Target, an HMA domain-containing protein from Actinomycetes: MITVAYSLVAYRIAGLSPETCGHCLAAIKSELIQVPGVVGVEVDPAEGRVSVLTDGPVGEEQVRVAVEAAGCAVADS

Starting antibody Fv: VH: QITLKESGPTLVKPTQTLTLTCTVSGFSVAFSVINWIRQPPGKALEWLGVIGAGDKKDYNAAFMSRLTITKDNSKNQVVLTMNNMDPVDTATYYCARIPLTEISIIIKYWGQGTLVTVSS VL: DIQMTQSPSSLSASVGDRVTITCKASQDISNYLAWYQQKPGKAPKLLIYDASTRATGVPDRFSGSGYGTDFTFTISSLQPEDIATYFCQQHITLRATFGQGTKLEIK

The two are predicted to dock like this:
Amino acid sequence: MITVAYSLVAYRIAGLSPETCGHCLAAIKSELIQVPGVVGVEVDPAEGRVSVLTDGPVGEEQVRVAVEAAGCAVADS
Amino acid sequence: QITLKESGPTLVKPTQTLTLTCTVSGFSVAFSVINWIRQPPGKALEWLGVIGAGDKKDYNAAFMSRLTITKDNSKNQVVLTMNNMDPVDTATYYCARIPLTEISIIIKYWGQGTLVTVSS
Amino acid sequence: DIQMTQSPSSLSASVGDRVTITCKASQDISNYLAWYQQKPGKAPKLLIYDASTRATGVPDRFSGSGYGTDFTFTISSLQPEDIATYFCQQHITLRATFGQGTKLEIK
């Protein structure tokens, strides 16, 4: 039997702002959807926030690595 | 402004294949969670399936043998295909989006719906 | 699948009345329960989610409560524009399931 638990988690990303270009936003989303377990992504540059819907465990470090691969930094914890 | 719009309305004959297209604006389907939901006249809403990022999908078991949901990212569209239509499949069909907020997963944005009539 | 059973199936009330609709889930869904309003020929409109949180722009007369399997939706003072069908929906999974609806009429 397959039981699917979904989690919606948000992360603050220090490099995001309303000035972030569309290419960078697209690159961030493209990196994030490749993370195992990610089923949806939303980026809110005005709030400096990335939201990820997952069907499995996805940690802040995996999100940070994906954002860094696109050229944006995650806010320090 | 976020919008979703289903193609149609559509008249199909029994046994024919239904194809519906949901065209969206204000967001990218590539990263989004989009549902198909139907409502037979005077009856409850029935969830048909969902498609998410990375072409991840899930279907209602009652329909999975004849249902396919796909995305066309370049056209910002989600497509429903349902084979072997029967008069009991007559309903209003909706595409609907789950916005990804910090709080919860909810079906908030709905298309206006499209009537599909299956009759001889 | 998680089955949602709604009662009553129809209800007639006067303007100003307090209206209560209930919804029961076949298994524990925590507080992940939404309520929708649907007027004839229109798509459902989200009113309540997470059992008790009003969606943006929804009047204070609409409220919800419950946890686990038993949930209640209340209109504190019925208005003429509230004539509609109301549905509950569990949102604990992406496999959404809906109550059969309650048709509300003004007498």

The site lies mostly on the target's β-strands and a neighbouring helix. Heavy-chain CDR-H1 and CDR-H2 form backbone hydrogen bonds with target Val41 and Val39, while CDR-H3 covers target Leu8, Glu42 and Leu53. Light-chain CDR-L3 reaches target Tyr6 and Leu53. Residues are numbered sequentially along each chain, not by an antibody scheme.

None of these antibodies has been made or tested, so structures and binding effects alike are predictions. Each variant is built from, and compared with, the best design so far, called the reference.

## Variant 1

Q: Heavy-chain Ser104 grazes target Leu8, and heavy-chain Ile105 rests on target Leu53. If the binder carried Ser104→Val and Ile105→Gln, would binding get stronger?

A: No, it is predicted to weaken, and the starting design remains the reference. The variant has no reliable placement on the target. A polar glutamine may suit a leucine surface poorly, though either substitution could be responsible.

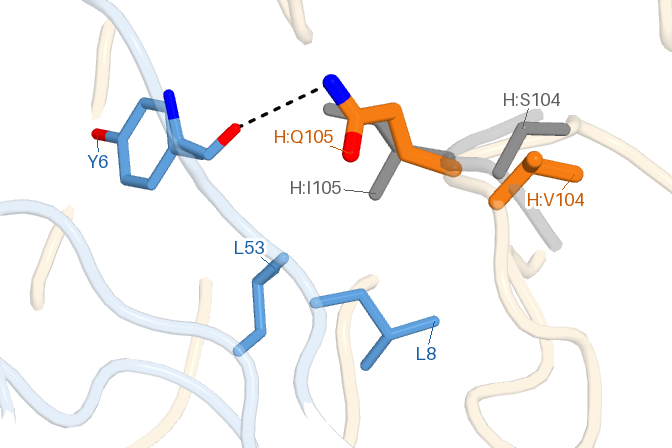
Heavy-chain Ser104→Val and Ile105→Gln near target Tyr6, Leu8 and Leu53, with old side chains gray, new ones orange and target residues blue. In every panel, a dashed line is a polar contact in that particular model; a bond that most other predictions lack is treated as absent in the text.

## Variant 2

Q: Heavy-chain Val33 lightly touches target Val39, Gly40 and Leu53, while light-chain Leu94 lies against target Tyr6 and Leu53. What happens to binding with Val33→Gln and Leu94→Lys?

A: Predicted binding gets much weaker, and neither substitution is kept. The new contacts are uncertain, but putting polar groups against a hydrophobic patch probably costs them their water without supplying new partners.

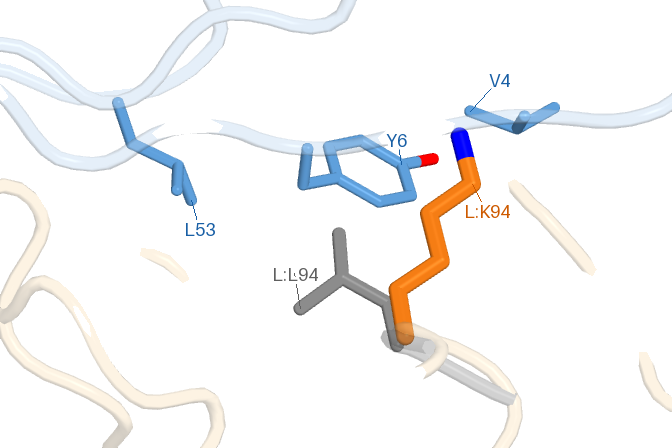
Light-chain Leu94→Lys, overlaid on the reference pose, with target Val4, Tyr6 and Leu53.

## Variant 3

Q: Heavy-chain Gly52 just reaches target Val39, and heavy-chain Ile105 contacts target Leu53. Would Gly52→Arg with Ile105→Val strengthen, weaken or preserve binding?

A: It weakens binding greatly, by this estimate, so the reference stands. No dependable bound structure emerges. Arginine may bring an unpaired charge to a nonpolar spot, and the shorter valine may lose reach.

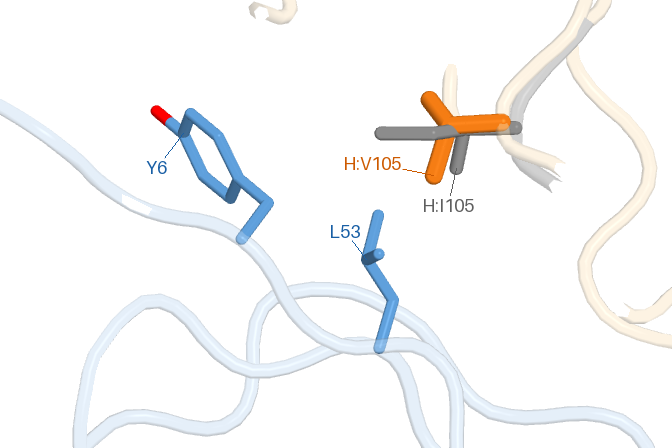
Heavy-chain Ile105→Val, overlaid on the reference pose, with target Tyr6 and Leu53.

## Variant 4

Q: Heavy-chain Val33 skims target Val39, Gly40 and Leu53, and light-chain Leu94 meets target Tyr6 and Leu53. Would binding get stronger with Val33→Tyr and Leu94→Tyr?

A: No, it is expected to weaken sharply, and the pair is dropped. Where the rings would sit is unclear, but one or both may be too bulky for the space that the aliphatic side chains occupy.

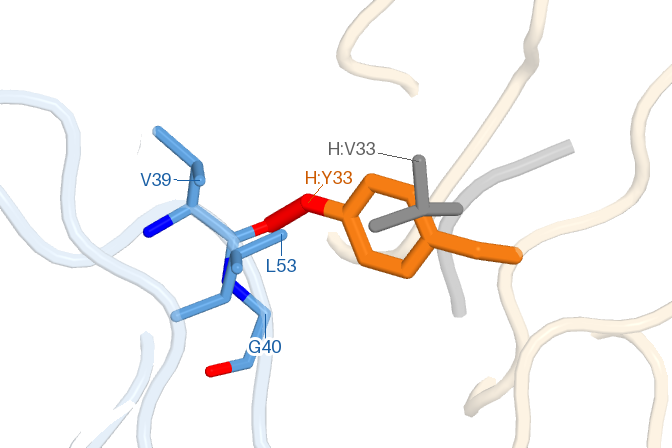
Heavy-chain Val33→Tyr with target Val39, Gly40 and Leu53.

## Variant 5

Q: Heavy-chain Lys56 hydrogen-bonds to the backbone of target Val38 and leans on target Val39. Light-chain Leu94 touches target Tyr6 and Leu53. What happens with Lys56→Trp and Leu94→Glu?

A: Modelled binding gets weaker, leaving the reference unchanged. The binding geometry is unresolved. Losing lysine's flexible, charged hydrogen-bond donor and placing a carboxylate beside hydrophobic residues are both plausible costs.

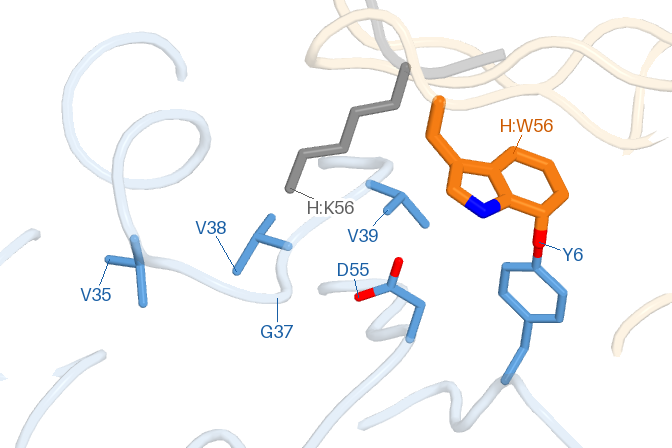
Heavy-chain Lys56→Trp with target Val38, Val39 and Asp55.

## Variant 6

Q: Heavy-chain Leu100 nestles among target Leu8, Gly40, Val41, Glu42 and Leu53, and its backbone hydrogen-bonds to that glutamate. Heavy-chain Glu102 brushes target Leu8. What is the best estimate for Leu100→Asn with Glu102→Leu?

A: Binding weakens greatly, by this estimate, and the variant is set aside. Its contacts cannot be assigned with confidence, but a small, polar asparagine seems a poor replacement for leucine in such a broad, largely hydrophobic contact.

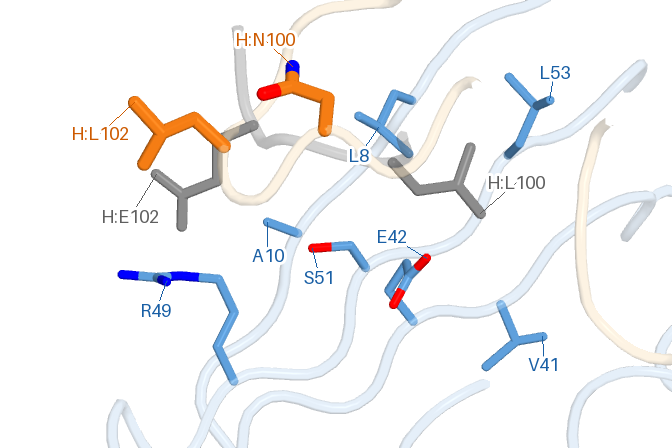
Heavy-chain Leu100→Asn and Glu102→Leu with target Leu8, Ala10, Glu42 and Leu53.

## Variant 7

Q: Heavy-chain Leu100 again starts in the patch between target Leu8, Glu42 and Leu53, with heavy-chain Glu102 at its edge. If the binder carried Leu100→Tyr and Glu102→Leu, would binding get stronger?

A: No, it is predicted to weaken, so the reference holds. There is again no trustworthy pose. Because Glu102→Leu is shared with the previous variant, the milder loss suggests that tyrosine replaces leucine better than asparagine does here.

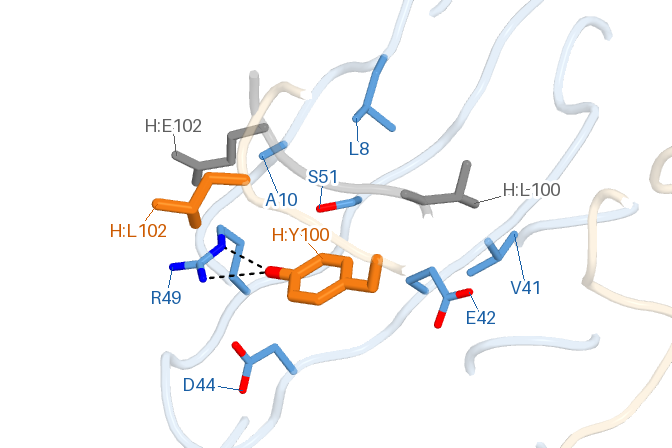
Heavy-chain Leu100→Tyr and Glu102→Leu with target Leu8, Glu42, Arg49 and Ser51.

## Variant 8

Q: Heavy-chain Arg97 forms a salt bridge with target Glu42, while heavy-chain Thr101 has no consistent target contact. What happens with Arg97→Asn and Thr101→Phe?

A: Predicted binding is roughly unchanged, and the pair is not adopted. Asn97 loses the salt bridge, but Phe101 lies against target Glu42 and adds a backbone hydrogen bond to it. The gain may offset the loss, or both may matter little.

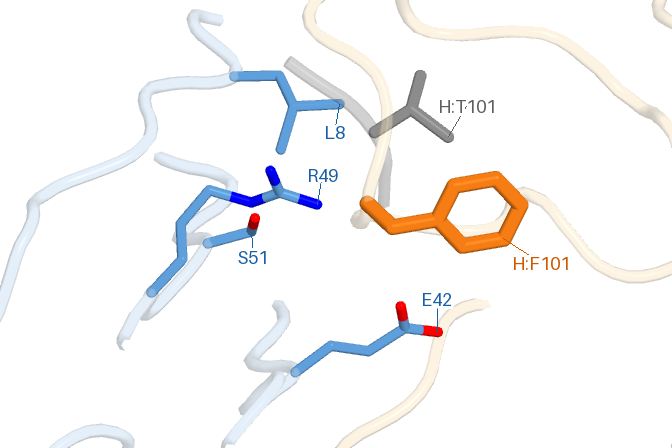
Heavy-chain Thr101→Phe with target Leu8, Glu42, Arg49 and Ser51.

## Variant 9

Q: Heavy-chain Phe31 sits against target Lys29, Ile33 and Val41, sharing a backbone hydrogen bond with the last. Heavy-chain Ile103 makes no lasting contact. Would Phe31→Tyr with Ile103→Thr strengthen, weaken or preserve binding?

A: It strengthens binding, by this estimate, and becomes the reference. Tyr31 keeps the same contacts, Thr103 grazes target Leu8, and heavy-chain Ile105 shifts from target Leu53 to Leu8. These small differences do not clearly explain the gain.

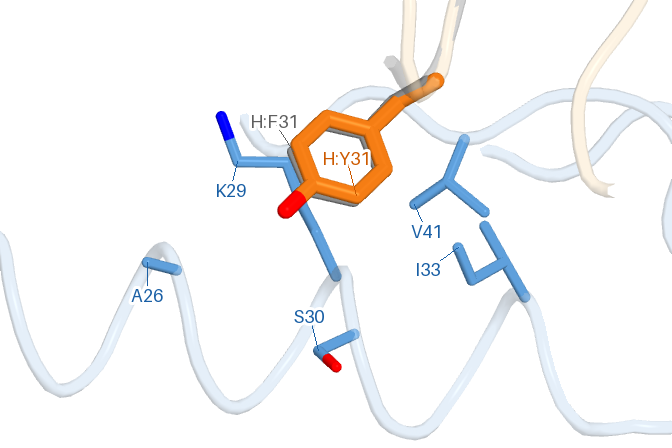
Heavy-chain Phe31→Tyr with target Lys29, Ser30, Ile33 and Val41.

## Variant 10

Q: Heavy-chain Gly52 scarcely meets target Val39. Heavy-chain Lys56 now contacts that valine and forms a salt bridge with target Asp55. Would binding get stronger with Gly52→Leu and Lys56→Arg?

A: Yes, it is predicted to get stronger, and both substitutions join the reference. Leu52 settles against target Val39, and Arg56 keeps lysine's contacts. Elsewhere, heavy-chain Val33 and light-chain Leu94 ease away from target Leu53, and heavy-chain Ile105 leaves target Leu8. Leucine's added hydrophobic surface may outweigh those losses, although arginine could contribute too.

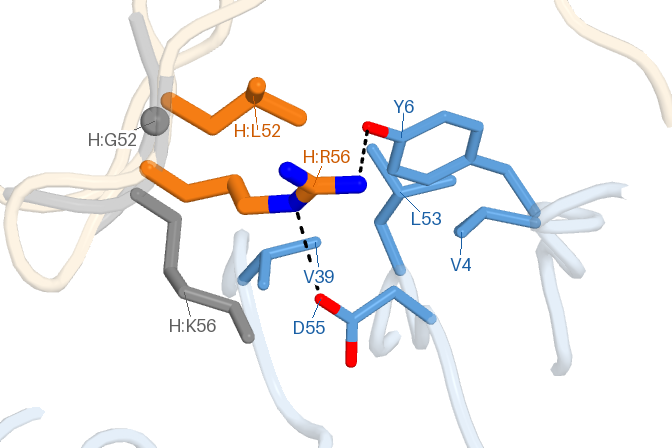
Heavy-chain Gly52→Leu and Lys56→Arg with target Val4, Tyr6, Val39 and Asp55.

## Variant 11

Q: Heavy-chain Gly54 has no stable target contact, and heavy-chain Pro99 only brushes target Leu8 and Glu42. What happens with Gly54→Asn and Pro99→Leu?

A: Computed binding improves greatly, making this the reference. Asn54 rests on target Val39 and Leu99 on target Glu42. Heavy-chain Leu52 also reaches target Tyr6. The backbone of heavy-chain Leu100 trades a hydrogen bond with target Ser51 for one with target Arg49, while that of heavy-chain Thr101 picks up the serine.

Heavy-chain Tyr31 and Arg56 lose their packing against target Val41 and Val39, respectively. Replacing glycine and proline changes the shapes a backbone prefers, so the loops may fit better, but neither substitution can take the credit alone.

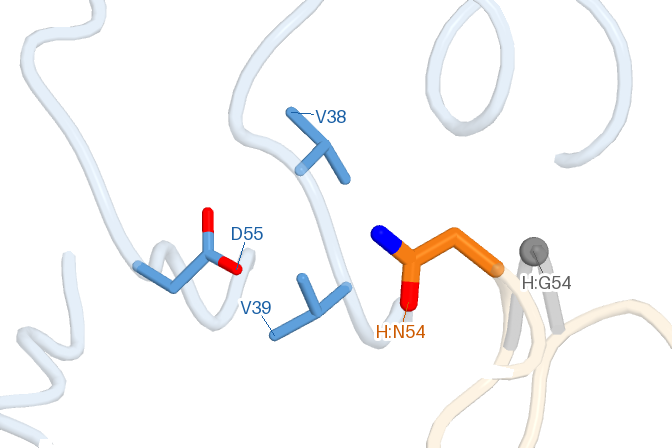
Heavy-chain Gly54→Asn with target Val38, Val39 and Asp55.

## Variant 12

Q: Heavy-chain Leu52 spans target Tyr6 and Val39. Heavy-chain Leu100 covers target Leu8, Gly40, Val41, Glu42 and Leu53. What is the best estimate for Leu52→Phe with Leu100→Val?

A: Binding weakens greatly, by this estimate, and both leucines stay. Phe52 keeps only target Val39. Val100 retains only target Leu8 and Glu42, and CDR-H3 loses its hydrogen bonds to target Arg49 and Ser51 and its contact with target Ala10. Valine may be too short to fill the patch and hold the loop in place.

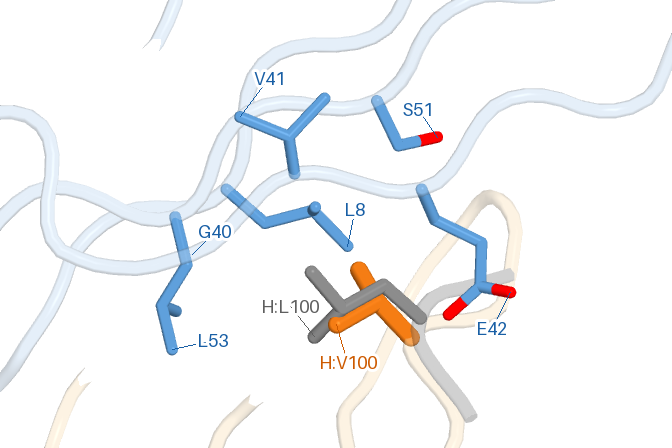
Heavy-chain Leu100→Val with target Leu8, Gly40, Val41, Glu42 and Leu53.

## Variant 13

Q: Heavy-chain Val33 lightly meets target Val39, Gly40 and Leu53. Heavy-chain Arg56 touches target Val4 and pairs with target Asp55. If the binder carried Val33→Arg and Arg56→Ile, would binding get stronger?

A: No, it is expected to weaken sharply, so the reference stands. Arg33 gains a salt bridge to target Glu42 and a hydrogen bond to the backbone of target Val41, but heavy-chain Tyr31 loses its own bond to that valine. Ile56 contacts target Val39 and cannot replace the Asp55 salt bridge. Heavy-chain Asn54 swaps packing for hydrogen bonds to the target backbone at Ile33 and Val38. The new polar contacts apparently fail to repay what is lost.

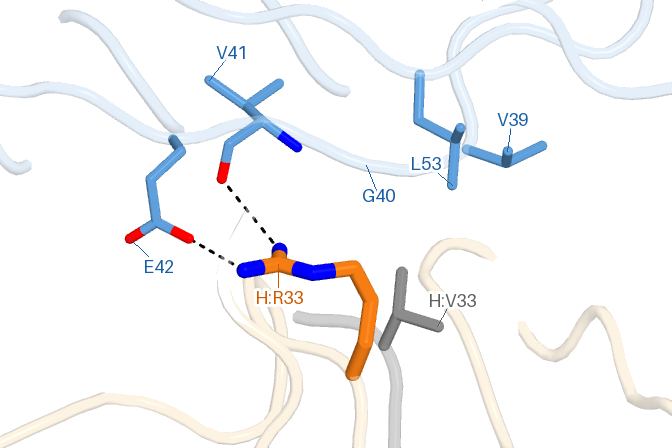
Heavy-chain Val33→Arg with target Val39, Val41, Glu42 and Leu53.

## Variant 14

Q: Heavy-chain Tyr31 lies along target Lys29, Ser30 and Ile33, with a backbone hydrogen bond to target Val41. Heavy-chain Ile34 makes no regular target contact. What happens with Tyr31→Phe and Ile34→Met?

A: Very little changes in predicted binding, and the reference is retained. Phe31 reproduces tyrosine's contacts, and Met34 gains none. The tyrosine hydroxyl therefore seems dispensable in this setting.

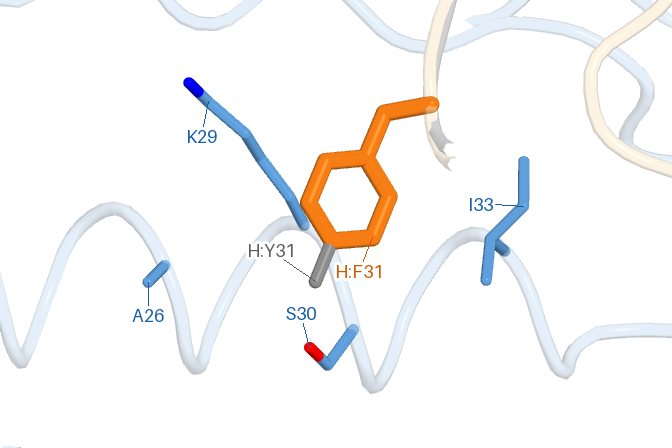
Heavy-chain Tyr31→Phe with target Ala26, Lys29, Ser30 and Ile33.

## Variant 15

Q: Heavy-chain Leu99 rests on target Glu42. Heavy-chain Leu100 fills the adjoining patch, its backbone bonding to target Glu42 and Arg49. Would Leu99→Ile with Leu100→Phe strengthen, weaken or preserve binding?

A: It weakens binding greatly, by this estimate, and is not carried forward. Ile99 hardly reaches target Glu42. Phe100 keeps leucine's packing partners and adds target Ser51, but loses the hydrogen bond to target Glu42. Both replacements are hydrophobic, so side-chain shape probably matters at one or both positions.

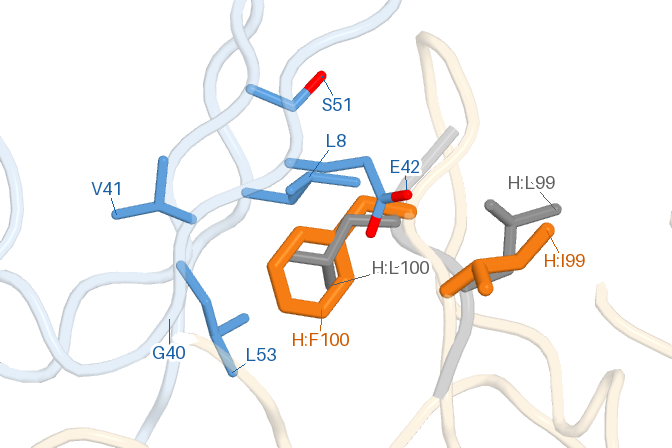
Heavy-chain Leu99→Ile and Leu100→Phe with target Leu8, Glu42, Ser51 and Leu53.

## Variant 16

Q: Heavy-chain Leu52 contacts target Tyr6 and Val39, and heavy-chain Ser104 skims target Leu8. Would binding get stronger with Leu52→Pro and Ser104→Arg?

A: No, it is predicted to weaken, and the pair is dropped. Pro52 keeps target Val39 but loses target Tyr6, while Arg104 remains peripheral. Proline's shorter reach or its constraint on the backbone may account for the loss.

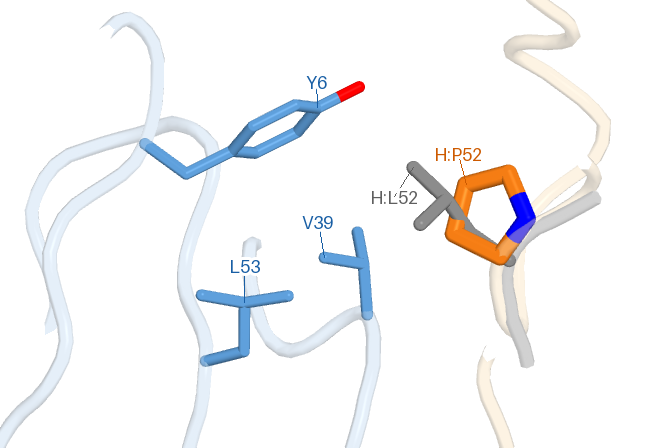
Heavy-chain Leu52→Pro with target Tyr6, Val39 and Leu53.

## Variant 17

Q: Heavy-chain Tyr31 lies on the target helix and bonds to target Val41. Heavy-chain Ala53 touches target Ile33 and Val39, sharing a backbone hydrogen bond with the latter. What happens with Tyr31→Lys and Ala53→Thr?

A: Modelled binding stays about the same, and the reference is unchanged. Lys31 hydrogen-bonds to target Ser30 and the backbone of target Ala26, but gives up target Ile33 and Val41. Thr53 keeps alanine's contacts and adds hydrogen bonds to the target backbone at Val39 and Gly40. The gains and losses may cancel.

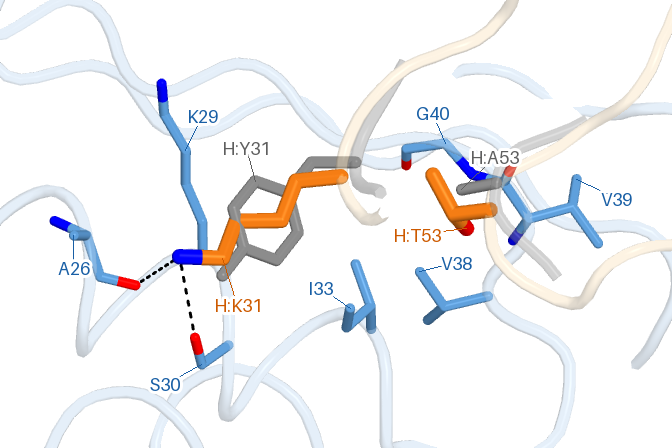
Heavy-chain Tyr31→Lys and Ala53→Thr with target Ala26, Ser30, Ile33, Val39 and Gly40.

## The final design and what the target favors

The best design is variant 11, predicted to bind far better than the start, with a confidently modelled interface. It carries heavy-chain Phe31→Tyr, Gly52→Leu, Gly54→Asn, Lys56→Arg, Pro99→Leu and Ile103→Thr.

Final sequence: VH: QITLKESGPTLVKPTQTLTLTCTVSGFSVAYSVINWIRQPPGKALEWLGVILANDRKDYNAAFMSRLTITKDNSKNQVVLTMNNMDPVDTATYYCARILLTETSIIIKYWGQGTLVTVSS VL: DIQMTQSPSSLSASVGDRVTITCKASQDISNYLAWYQQKPGKAPKLLIYDASTRATGVPDRFSGSGYGTDFTFTISSLQPEDIATYFCQQHITLRATFGQGTKLEIK

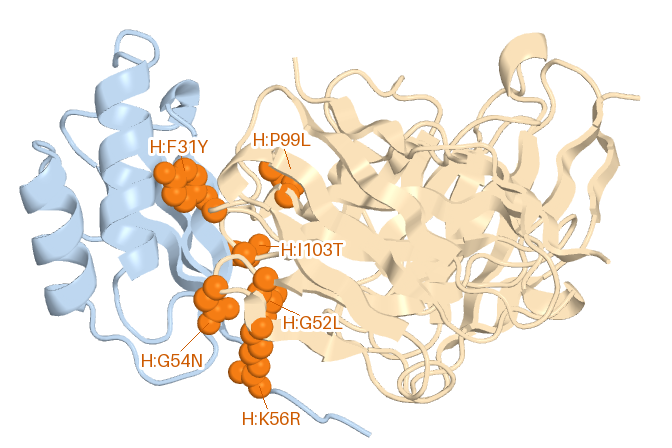
The whole final complex, with the target pale blue, the binder pale orange and side chains that differ from the start as orange spheres.

The predictions favor well-fitted hydrophobic side chains on the target's strands, supported by backbone hydrogen bonds. Since the substitutions come in pairs, preferences at single positions are inferences. Heavy-chain Leu100 is central, lying among target Leu8, Gly40, Val41, Glu42 and Leu53. Every variant with a smaller, polar or aromatic residue there fares worse. Beside it, heavy-chain Leu99 suits the surface of target Glu42.

In heavy-chain CDR-H2, the predictions favor Leu52 across target Tyr6 and Val39, Asn54 beside that valine, and a positive side chain at position 56 facing target Asp55. Heavy-chain Arg97 and Glu102 add salt bridges to target Glu42 and Arg12, though the first appears replaceable alongside Thr101→Phe. Against the helix, heavy-chain position 31 accepts tyrosine or phenylalanine, or lysine when Ala53 becomes threonine.

The predictions argue against larger or polar residues at heavy-chain Val33, charged or aromatic ones at light-chain Leu94, and shorter or polar ones at heavy-chain Ile105. They favor keeping those aliphatic side chains and preserving the CDR-H3 backbone hydrogen bonds to target Glu42, Arg49 and Ser51.